Engineer: The target is an archaeal proteasome assembly chaperone family protein, possibly just one domain: MGTEIHFSVKKKLKNPVLFIGLPGIGLVGKIAIDYMVKQLNPKKIADIYSTSFPPSIYTNDGMIDLISDEIYLYETKKKDFLFVIGPVQPSLSINFASTEQHYEFSSKLVELAIQLGVKEIYTLAGINVGDKRMESKPQIVIAATHKDMVKEFKGAEINKTGGLISGVAGLVLGMAKQRGLKGACIMGETNARLIYGDHGAAKKIIEMLTEKYNFKLDMKGIKKESKNIEDAFKQLSKQMPHKEEEERSEGLTYVR

The starting design is an 81-residue minibinder: GLSGKQYVERLLALRDENQQLYIQLFYAKDSDDKDKEADVKRVIAQMLEVQAAYNKLKKDFDAHVANGGDGRYAPLLTQRN

The two are predicted to dock like this:
């Protein structure tokens, strides 16, 4: 059992950079990577199947398919970019995946990165900052495998408080560092109560990556969705009593 | 009234419902079906209703804890998916 990656295209890659954006807190990483993939229109090169995914199949027009994640390739003259996207990661529900499955899935992604000659690996995620998210524009927080990488992401803050980064977003980077592979978890500040998704936090990640890698993206759609979410959040804040949100007074922060 | 534990259980159930709807949305967006736009809009509307229900129940839970109710299970809401 475990994770299987089925390639439909195999080729030598140029200085590959791998991004992983699977569903987590505020859907931040997932929203960001889906937007970039839609805009860049890369080629699908693999499907990822795993026994750690929810025990369900997808049906459409009377046909069935297993739930899968996907790998996309965007080629440029100097660098190739890989995107791992999809609707699931291990343990979307406490009832579906074990600790062992998180490690196995994450390990398989790191082995994939090594086999493809990936130079840098990044996970895109959200970091819960509670009510702070409603009070100011979200910032980007970085946790990197190597000290010198933080300066490569202008405007990002170091994860100053420390803590646990759970799930695939954290495990992949820990395992990558153990293997000497450079990378970082790129986290947009969000509020864990935004289960629909935090397009504002996702927009900040997209802006940073677009600037760093000179991607040419139409930002109109994500800007509109970001404003809609922030307006909805401001309206909700006006209706709530001004009270404790203890999550910011604690050093304990959970990220996915 | 609900206990602190029951509040959290229901909040987690709403989060799970949103995740199931997200899976539906992911595949609906890739469909070539002529009903694609209507299906996408329907799923988005359902997800927004779930978000609204979550917000209301979370407000009630926070009030419950502020009034001396059991908050021990609150960390589950920020722990993982």
């Amino acid at each position: 059992m475990g994770t299987e990656i089925h390639f439909s295209v195999k080729k030598k890659l140029k200085n590959p950079v791998l991004f992983i954006g699977l569903p987590g807190i505020g859907l931040v990483g997932k929203i960001a990577i889906d937007y970039m993939v839609k805009q860049l229109n890369p080629k699908k090169i693999a499907d990822i199947y795993s026994t750690s995914f929810p025990p369900s199949i997808y049906t459409n027009d009377g046909m069935i398919d297993l739930i899968s994640d996907e790998i996309y390739l965007y080629e440029t003259k100097k660098k190739d970019f890989l995107f791992v996207i999809g609707p699931v990661q291990p343990s979307l529900s406490i009832n579906f995946a074990s600790t062992e499955q998180h490690y196995e899935f994450s390990s398989k992604l790191v082995e994939l990165a090594i086999q493809l000659g990936v130079k840098e690996i990044y996970t895109l995620a959200g970091i819960n900052v509670g009510d702070k998210r409603m009070e100011s524009k979200p910032q980007i927080v970085i946790a990197a495998t190597h000290k010198d990488m933080v300066k490569e992401f202008k405007g990002a803050e170091i994860n100053k408080t420390g803590g646990l980064i759970s799930g695939v977003a954290g495990l992949v980077l820990g395992m990558a560092k153990q293997r000497g592979l450079k990378g970082a978890c790129i986290m947009g500040e969000t509020n864990a109560r935004l289960i629909y998704g935090d397009h504002g936090a996702a927009k900040k990640i997209i802006e940073m990556l677009t600037e760093k890698y000179n991607f040419k993206l139409d930002m109109k759609g994500i800007k509109k969705e970001s404003k809609n979410i922030e307006d909805a959040f401001k309206q909700l804040s006006k209706q709530m009593p001004h009270k404790e949100e203890e999550e910011r007074s604690e050093g304990l922060t959970y990220v996915r | 009234g609900l206990s602190g534990k029951q509040y959290v259980e229901r909040l987690l159930a709403l989060r799970d419902e949103n995740q199931q709807l997200y899976i539906q949305l992911f595949y609906a967006k890739d469909s070539d079906d002529k009903d694609k736009e209507a299906d996408v809009k329907r799923v988005i509307a359902q997800m927004l209703e779930v978000q609204a229900a979550y917000n209301k129940l979370k407000k009630d839970f926070d009030a419950h804890v502020a009034n001396g109710g059991d908050g021990r299970y609150a960390p589950l809401l920020t722990q993982r998916n």

How does it sit?

Analyst: All structures and binding effects here are computed, not measured, and may be mistaken. On the binder's first helix, Tyr22 lies against target Leu27 and Lys30, while Ile23, Phe26 and Tyr27 gather around target Pro87. Its second helix runs along the target loop from Arg193 to Tyr196, and its tail reaches the target's C-terminal end.

Engineer: The first trial is K59D, in the binder's second helix, where the lysine only grazes target Gln239. What happens?

Analyst: There is a large predicted gain, and this variant becomes the parent sequence. Binder Asp59 forms a salt bridge with target Arg193, and binder Lys58 settles against the same arginine. Replacing a positive charge with a negative one probably suits that neighbourhood.

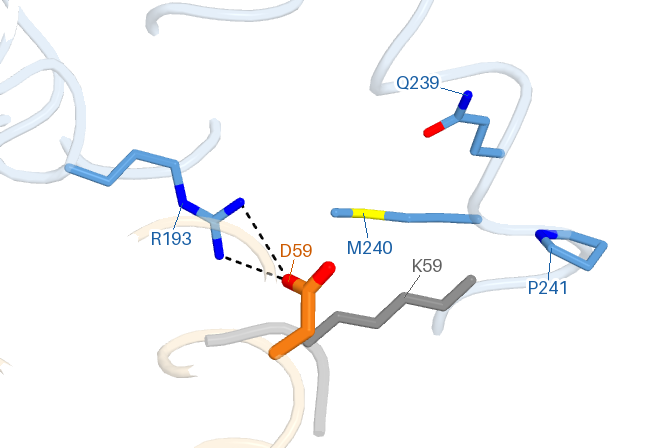
K59D, with the old side chain gray, the new one orange, and target residues including Arg193 and Gln239 blue. These views use one predicted model apiece and draw its polar contacts as dashes; the description keeps to bonds found in a majority of the models.

Engineer: What about D16V? Binder Asp16, in the first helix, just brushes target Leu92.

Analyst: The prediction is essentially unchanged, so the parent sequence stays. The valine finds no lasting contact, although the pose shifts and the binder's tail meets target Ile127, Gly162 and Ser166. Position 16 seems to contribute little with either side chain.

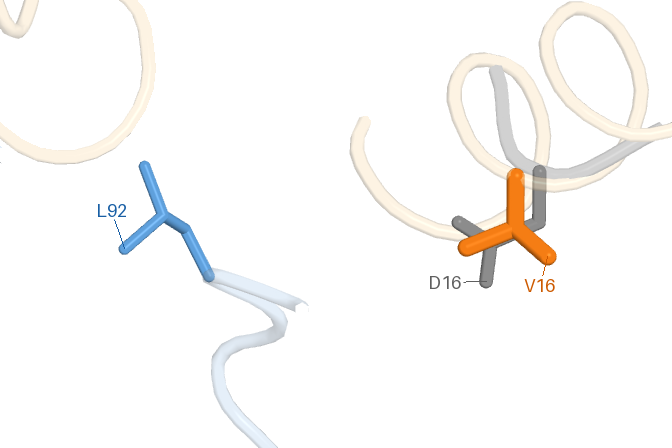
D16V beside target Leu92.

Engineer: Binder Tyr54, in the second helix, rests against target Arg193 and Ile195. How does Y54L fare?

Analyst: It brings a large predicted loss and is dropped. The variant cannot be placed reliably, so its contacts are unknown. Perhaps leucine cannot replace the broad ring lying against that loop.

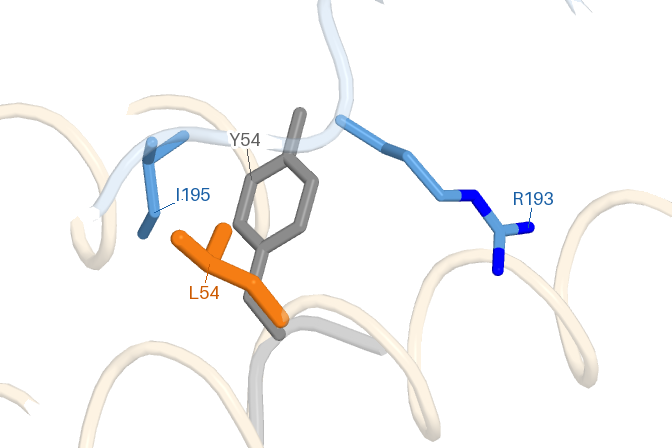
Y54L laid onto the earlier design's pose, with target Arg193 and Ile195.

Engineer: Further along that helix, Asp62 has a salt bridge to target Arg193 in the parent sequence. What does D62N do?

Analyst: The predicted loss is large, and aspartate stays. No dependable pose emerges. Since asparagine is similar in size but neutral, the missing charge is the likely cause.

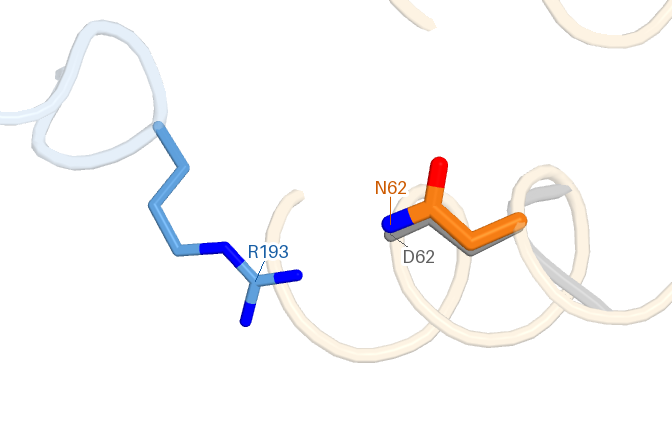
D62N next to target Arg193.

Engineer: The next trial pairs Q19L in the first helix with R80P in the tail. The glutamine skims target Leu92, and the arginine skims target Ile25. And the result?

Analyst: Together they give a predicted gain, and both enter the parent sequence. In a shifted pose, binder Leu19 meets target Pro23 and Lys30. Binder Pro80 nestles against target Ile127, Ile165 and Met187, with a backbone-to-backbone hydrogen bond to Ser166. Both plausibly bury more nonpolar surface, and proline may stiffen the tail, but neither substitution can be credited alone.

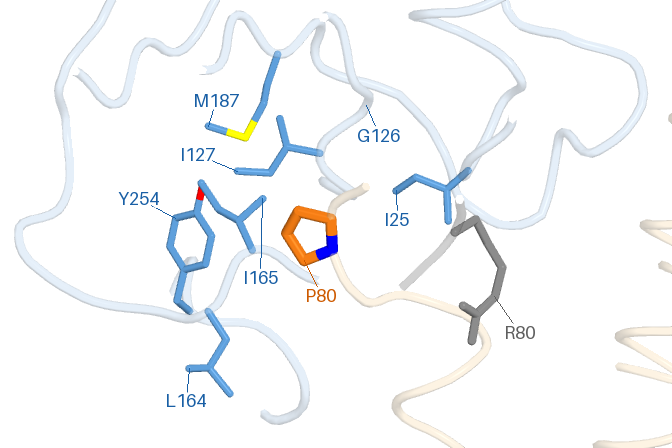
R80P, with the old binder laid onto the new pose, near target Ile25, Ile127, Ile165 and Met187.

Engineer: What follows from D59N, which alters the binder's Asp59, salt-bridged to target Arg193?

Analyst: A large predicted loss, so it is set aside. Asparagine still hydrogen-bonds to the arginine, but the pose moves and binder Pro80 loses target Ile127, Ile165 and Ser166. Aspartate outranks both lysine and asparagine here, suggesting that the negative charge itself matters.

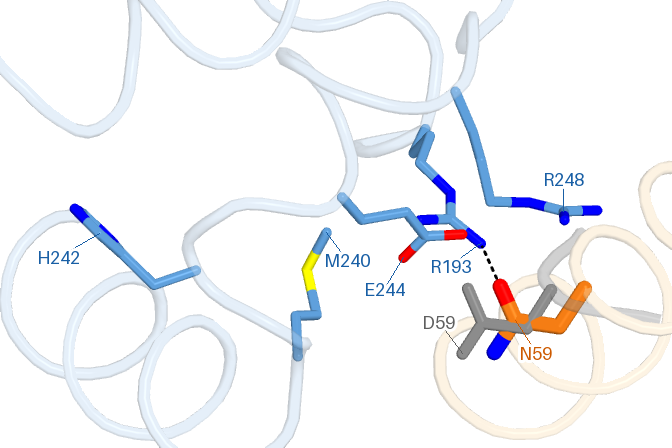
D59N with target Arg193, Met240 and His242.

Engineer: In the binder's tail, Gln79 lies against target Ser166 and hydrogen-bonds to it. How about Q79S?

Analyst: That is predicted to be about neutral and is not carried forward. Serine makes only a glancing contact with target Ile25, so the glutamine's hydrogen bond appears dispensable.

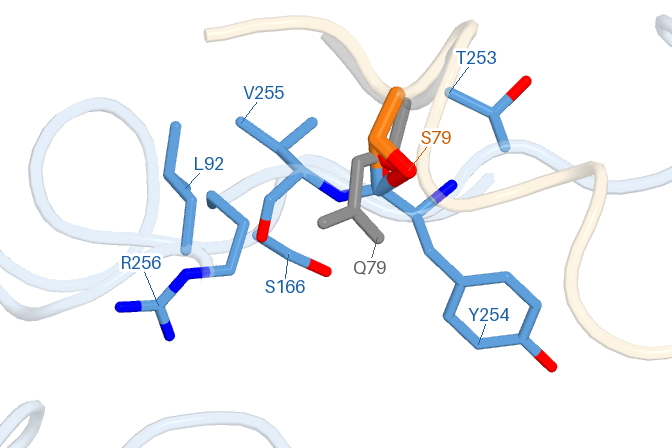
Q79S near target Leu92, Ser166 and Tyr254.

Engineer: And L19F, where the binder's leucine contacts target Pro23 and Lys30?

Analyst: It shows a predicted loss, and leucine remains. Phenylalanine leans on target Leu27 and the pose shifts, separating binder Lys5, Asn18 and Tyr22 from target Ile94, Tyr196 and Ile31, respectively. The ring may be too bulky for the first helix to sit as before.

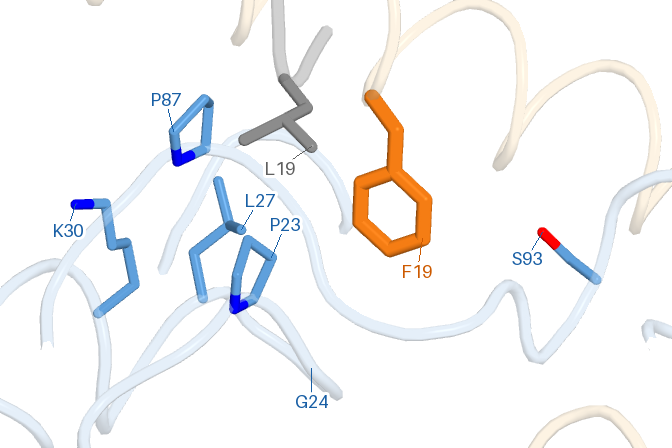
L19F among target Pro23, Leu27 and Lys30.

Engineer: Binder Met47, in the second helix, touches target Tyr196. What comes of M47V?

Analyst: A large predicted loss rules it out. Valine still touches that tyrosine, but the binder repositions, and its Asn18 and Tyr22 lose their packing against target Tyr196 and Lys30, respectively. A short, beta-branched side chain may lack methionine's reach, and it generally suits helices less well.

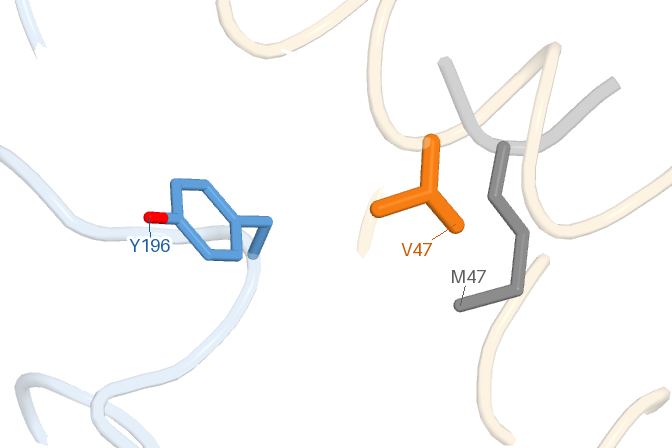
M47V beside target Tyr196.

Engineer: Y54F and D62P come together. The binder's tyrosine lies against target Arg193 and Ile195, and its aspartate pairs with that arginine. How do they do?

Analyst: The pair suffers a large predicted loss, and neither is kept. There is no trustworthy pose to inspect. Proline removes the charge and may disrupt the helix, which could be enough, but the effect of losing the tyrosine's hydroxyl cannot be separated out.

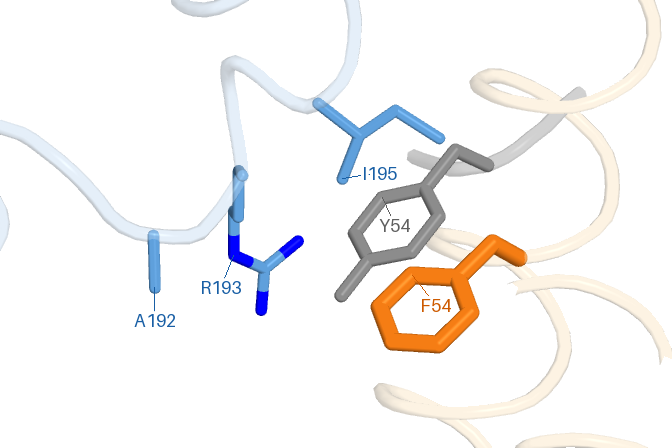
Y54F with target Ala192, Arg193 and Ile195.

Engineer: Binder Gln51, in the second helix, touches target Leu194 and hydrogen-bonds to the target backbone at Arg193, Ile195 and Tyr196. What about Q51T?

Analyst: The parent sequence stands, as the predicted loss is large. Threonine sits against target Ile195 and Tyr196 without those hydrogen bonds. It is probably too short to reach the backbone as glutamine's amide does.

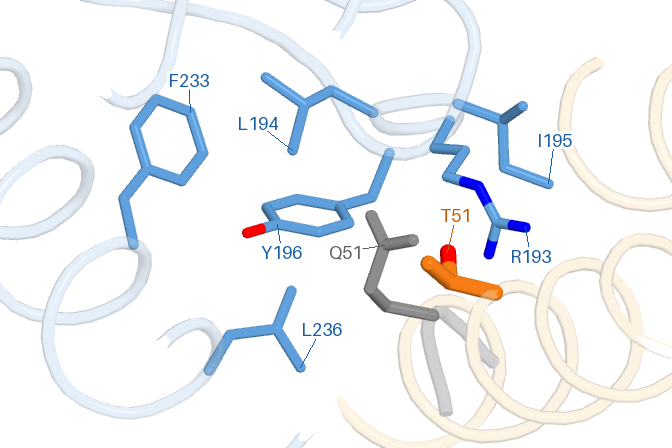
Q51T with the target loop from Arg193 to Tyr196, plus target Phe233 and Leu236.

Engineer: On the binder's first helix, Phe26 now lies against target Asp34 and Lys38. What does F26N bring?

Analyst: A predicted gain, so it joins the parent sequence. Asparagine only brushes target Asp34, while binder Val8 picks up target Ile94. A small polar residue may suit this charged surface better than a hydrophobic ring, though the contacts alone do not settle why.

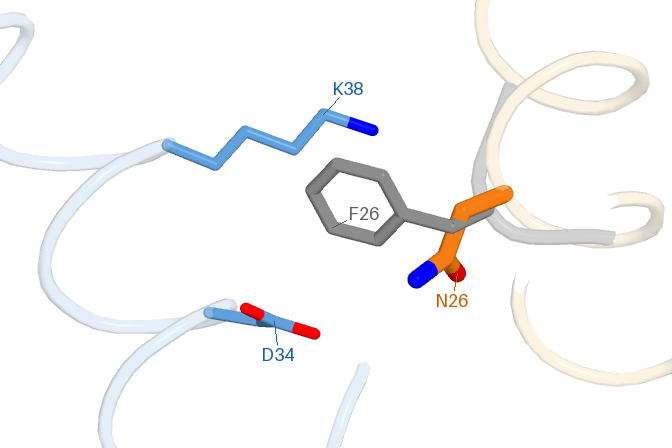
F26N facing target Asp34 and Lys38.

Engineer: Binder Glu37, in the second helix, has no persistent target contact. Does E37D matter?

Analyst: The prediction stays about level, and glutamate is retained. Aspartate has no steady partner either. Elsewhere, binder Lys29 gains a salt bridge to target Glu225 and the tail's contacts rearrange, with no evident net benefit.

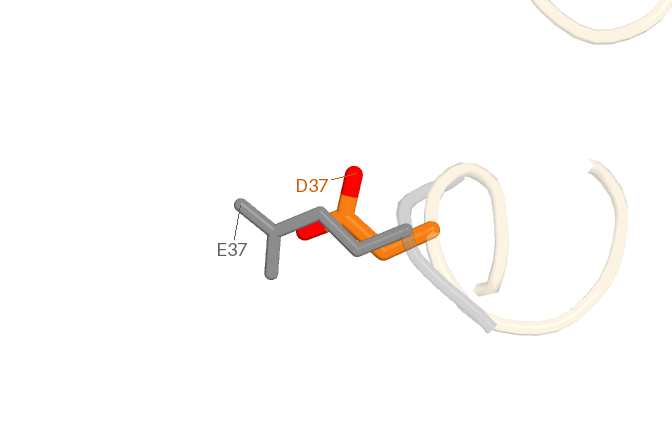
E37D, with no target residue close enough to draw.

Engineer: How about E9Q with K29E, both in the first helix? Binder Glu9 rests on target Ile94, while binder Lys29 has no stable target partner.

Analyst: Little predicted change results, and neither is adopted. Binder Gln9 grazes target Ile94 and Asn95, binder Glu29 stays free, and binder Val8 loses target Ile94. Charge seems unimportant at these sites, though opposing effects could cancel.

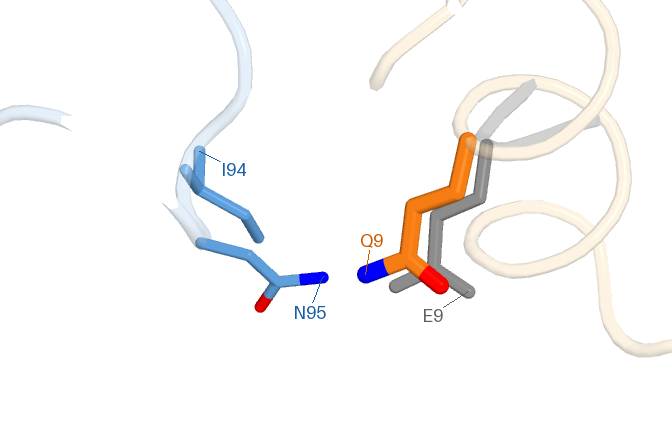
E9Q near target Ile94 and Asn95.

Engineer: Binder Asn18, in the first helix, sits against target Ile195 and Tyr196 and hydrogen-bonds to their backbone. What happens with N18R?

Analyst: It produces a large predicted loss and is discarded. Arginine touches target Leu27 and keeps the contact and hydrogen bond with target Ile195, but loses target Tyr196. A compact amide probably fits this loop better than a long, charged side chain.

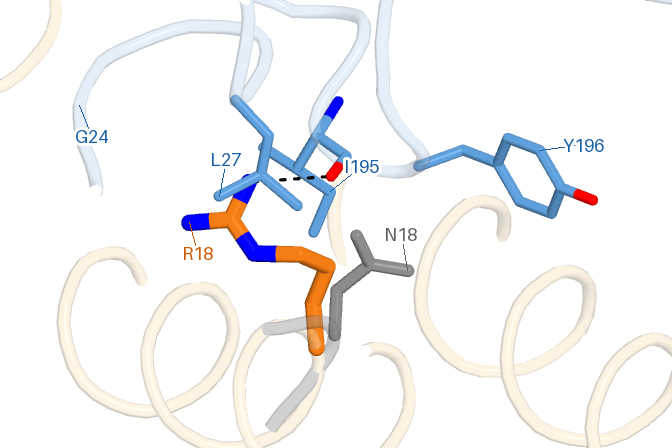
N18R with target Gly24, Leu27, Ile195 and Tyr196.

Engineer: Which design ranks best overall?

Analyst: The one carrying Q19L, F26N, K59D and R80P, with a confidently modelled interface and a large predicted gain over the start: GLSGKQYVERLLALRDENLQLYIQLNYAKDSDDKDKEADVKRVIAQMLEVQAAYNKLKDDFDAHVANGGDGRYAPLLTQPN

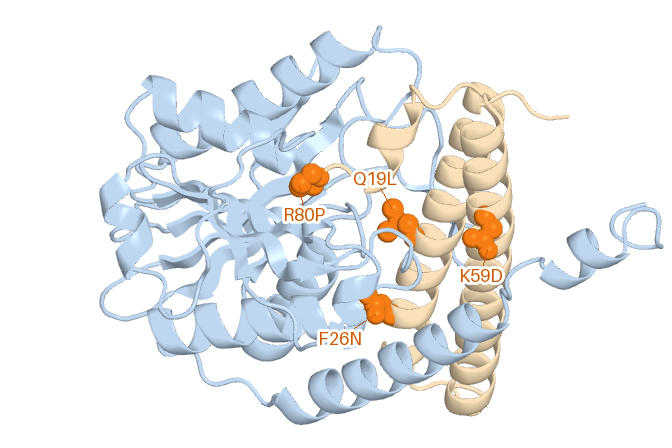
The whole final complex, with the target pale blue, the binder pale orange, and side chains that differ from the start as orange spheres.

Engineer: So what does this target want from a binder?

Analyst: The predictions favor a close fit to the target loop from Arg193 to Tyr196. On the binder, that means negative charges at 59 and 62, the amides of Asn18 and Gln51 for backbone hydrogen bonds, Tyr54's broad ring and Met47's long, flexible side chain. They also favor binder Leu19 and Pro80, taken together, and a small polar residue at 26. Binder positions 9, 16, 29, 37 and 79 appear tolerant of the substitutions tried. The predictions argue against neutralizing either key aspartate, shrinking the side chains at 47, 51 or 54, or adding bulk at 18 or 19.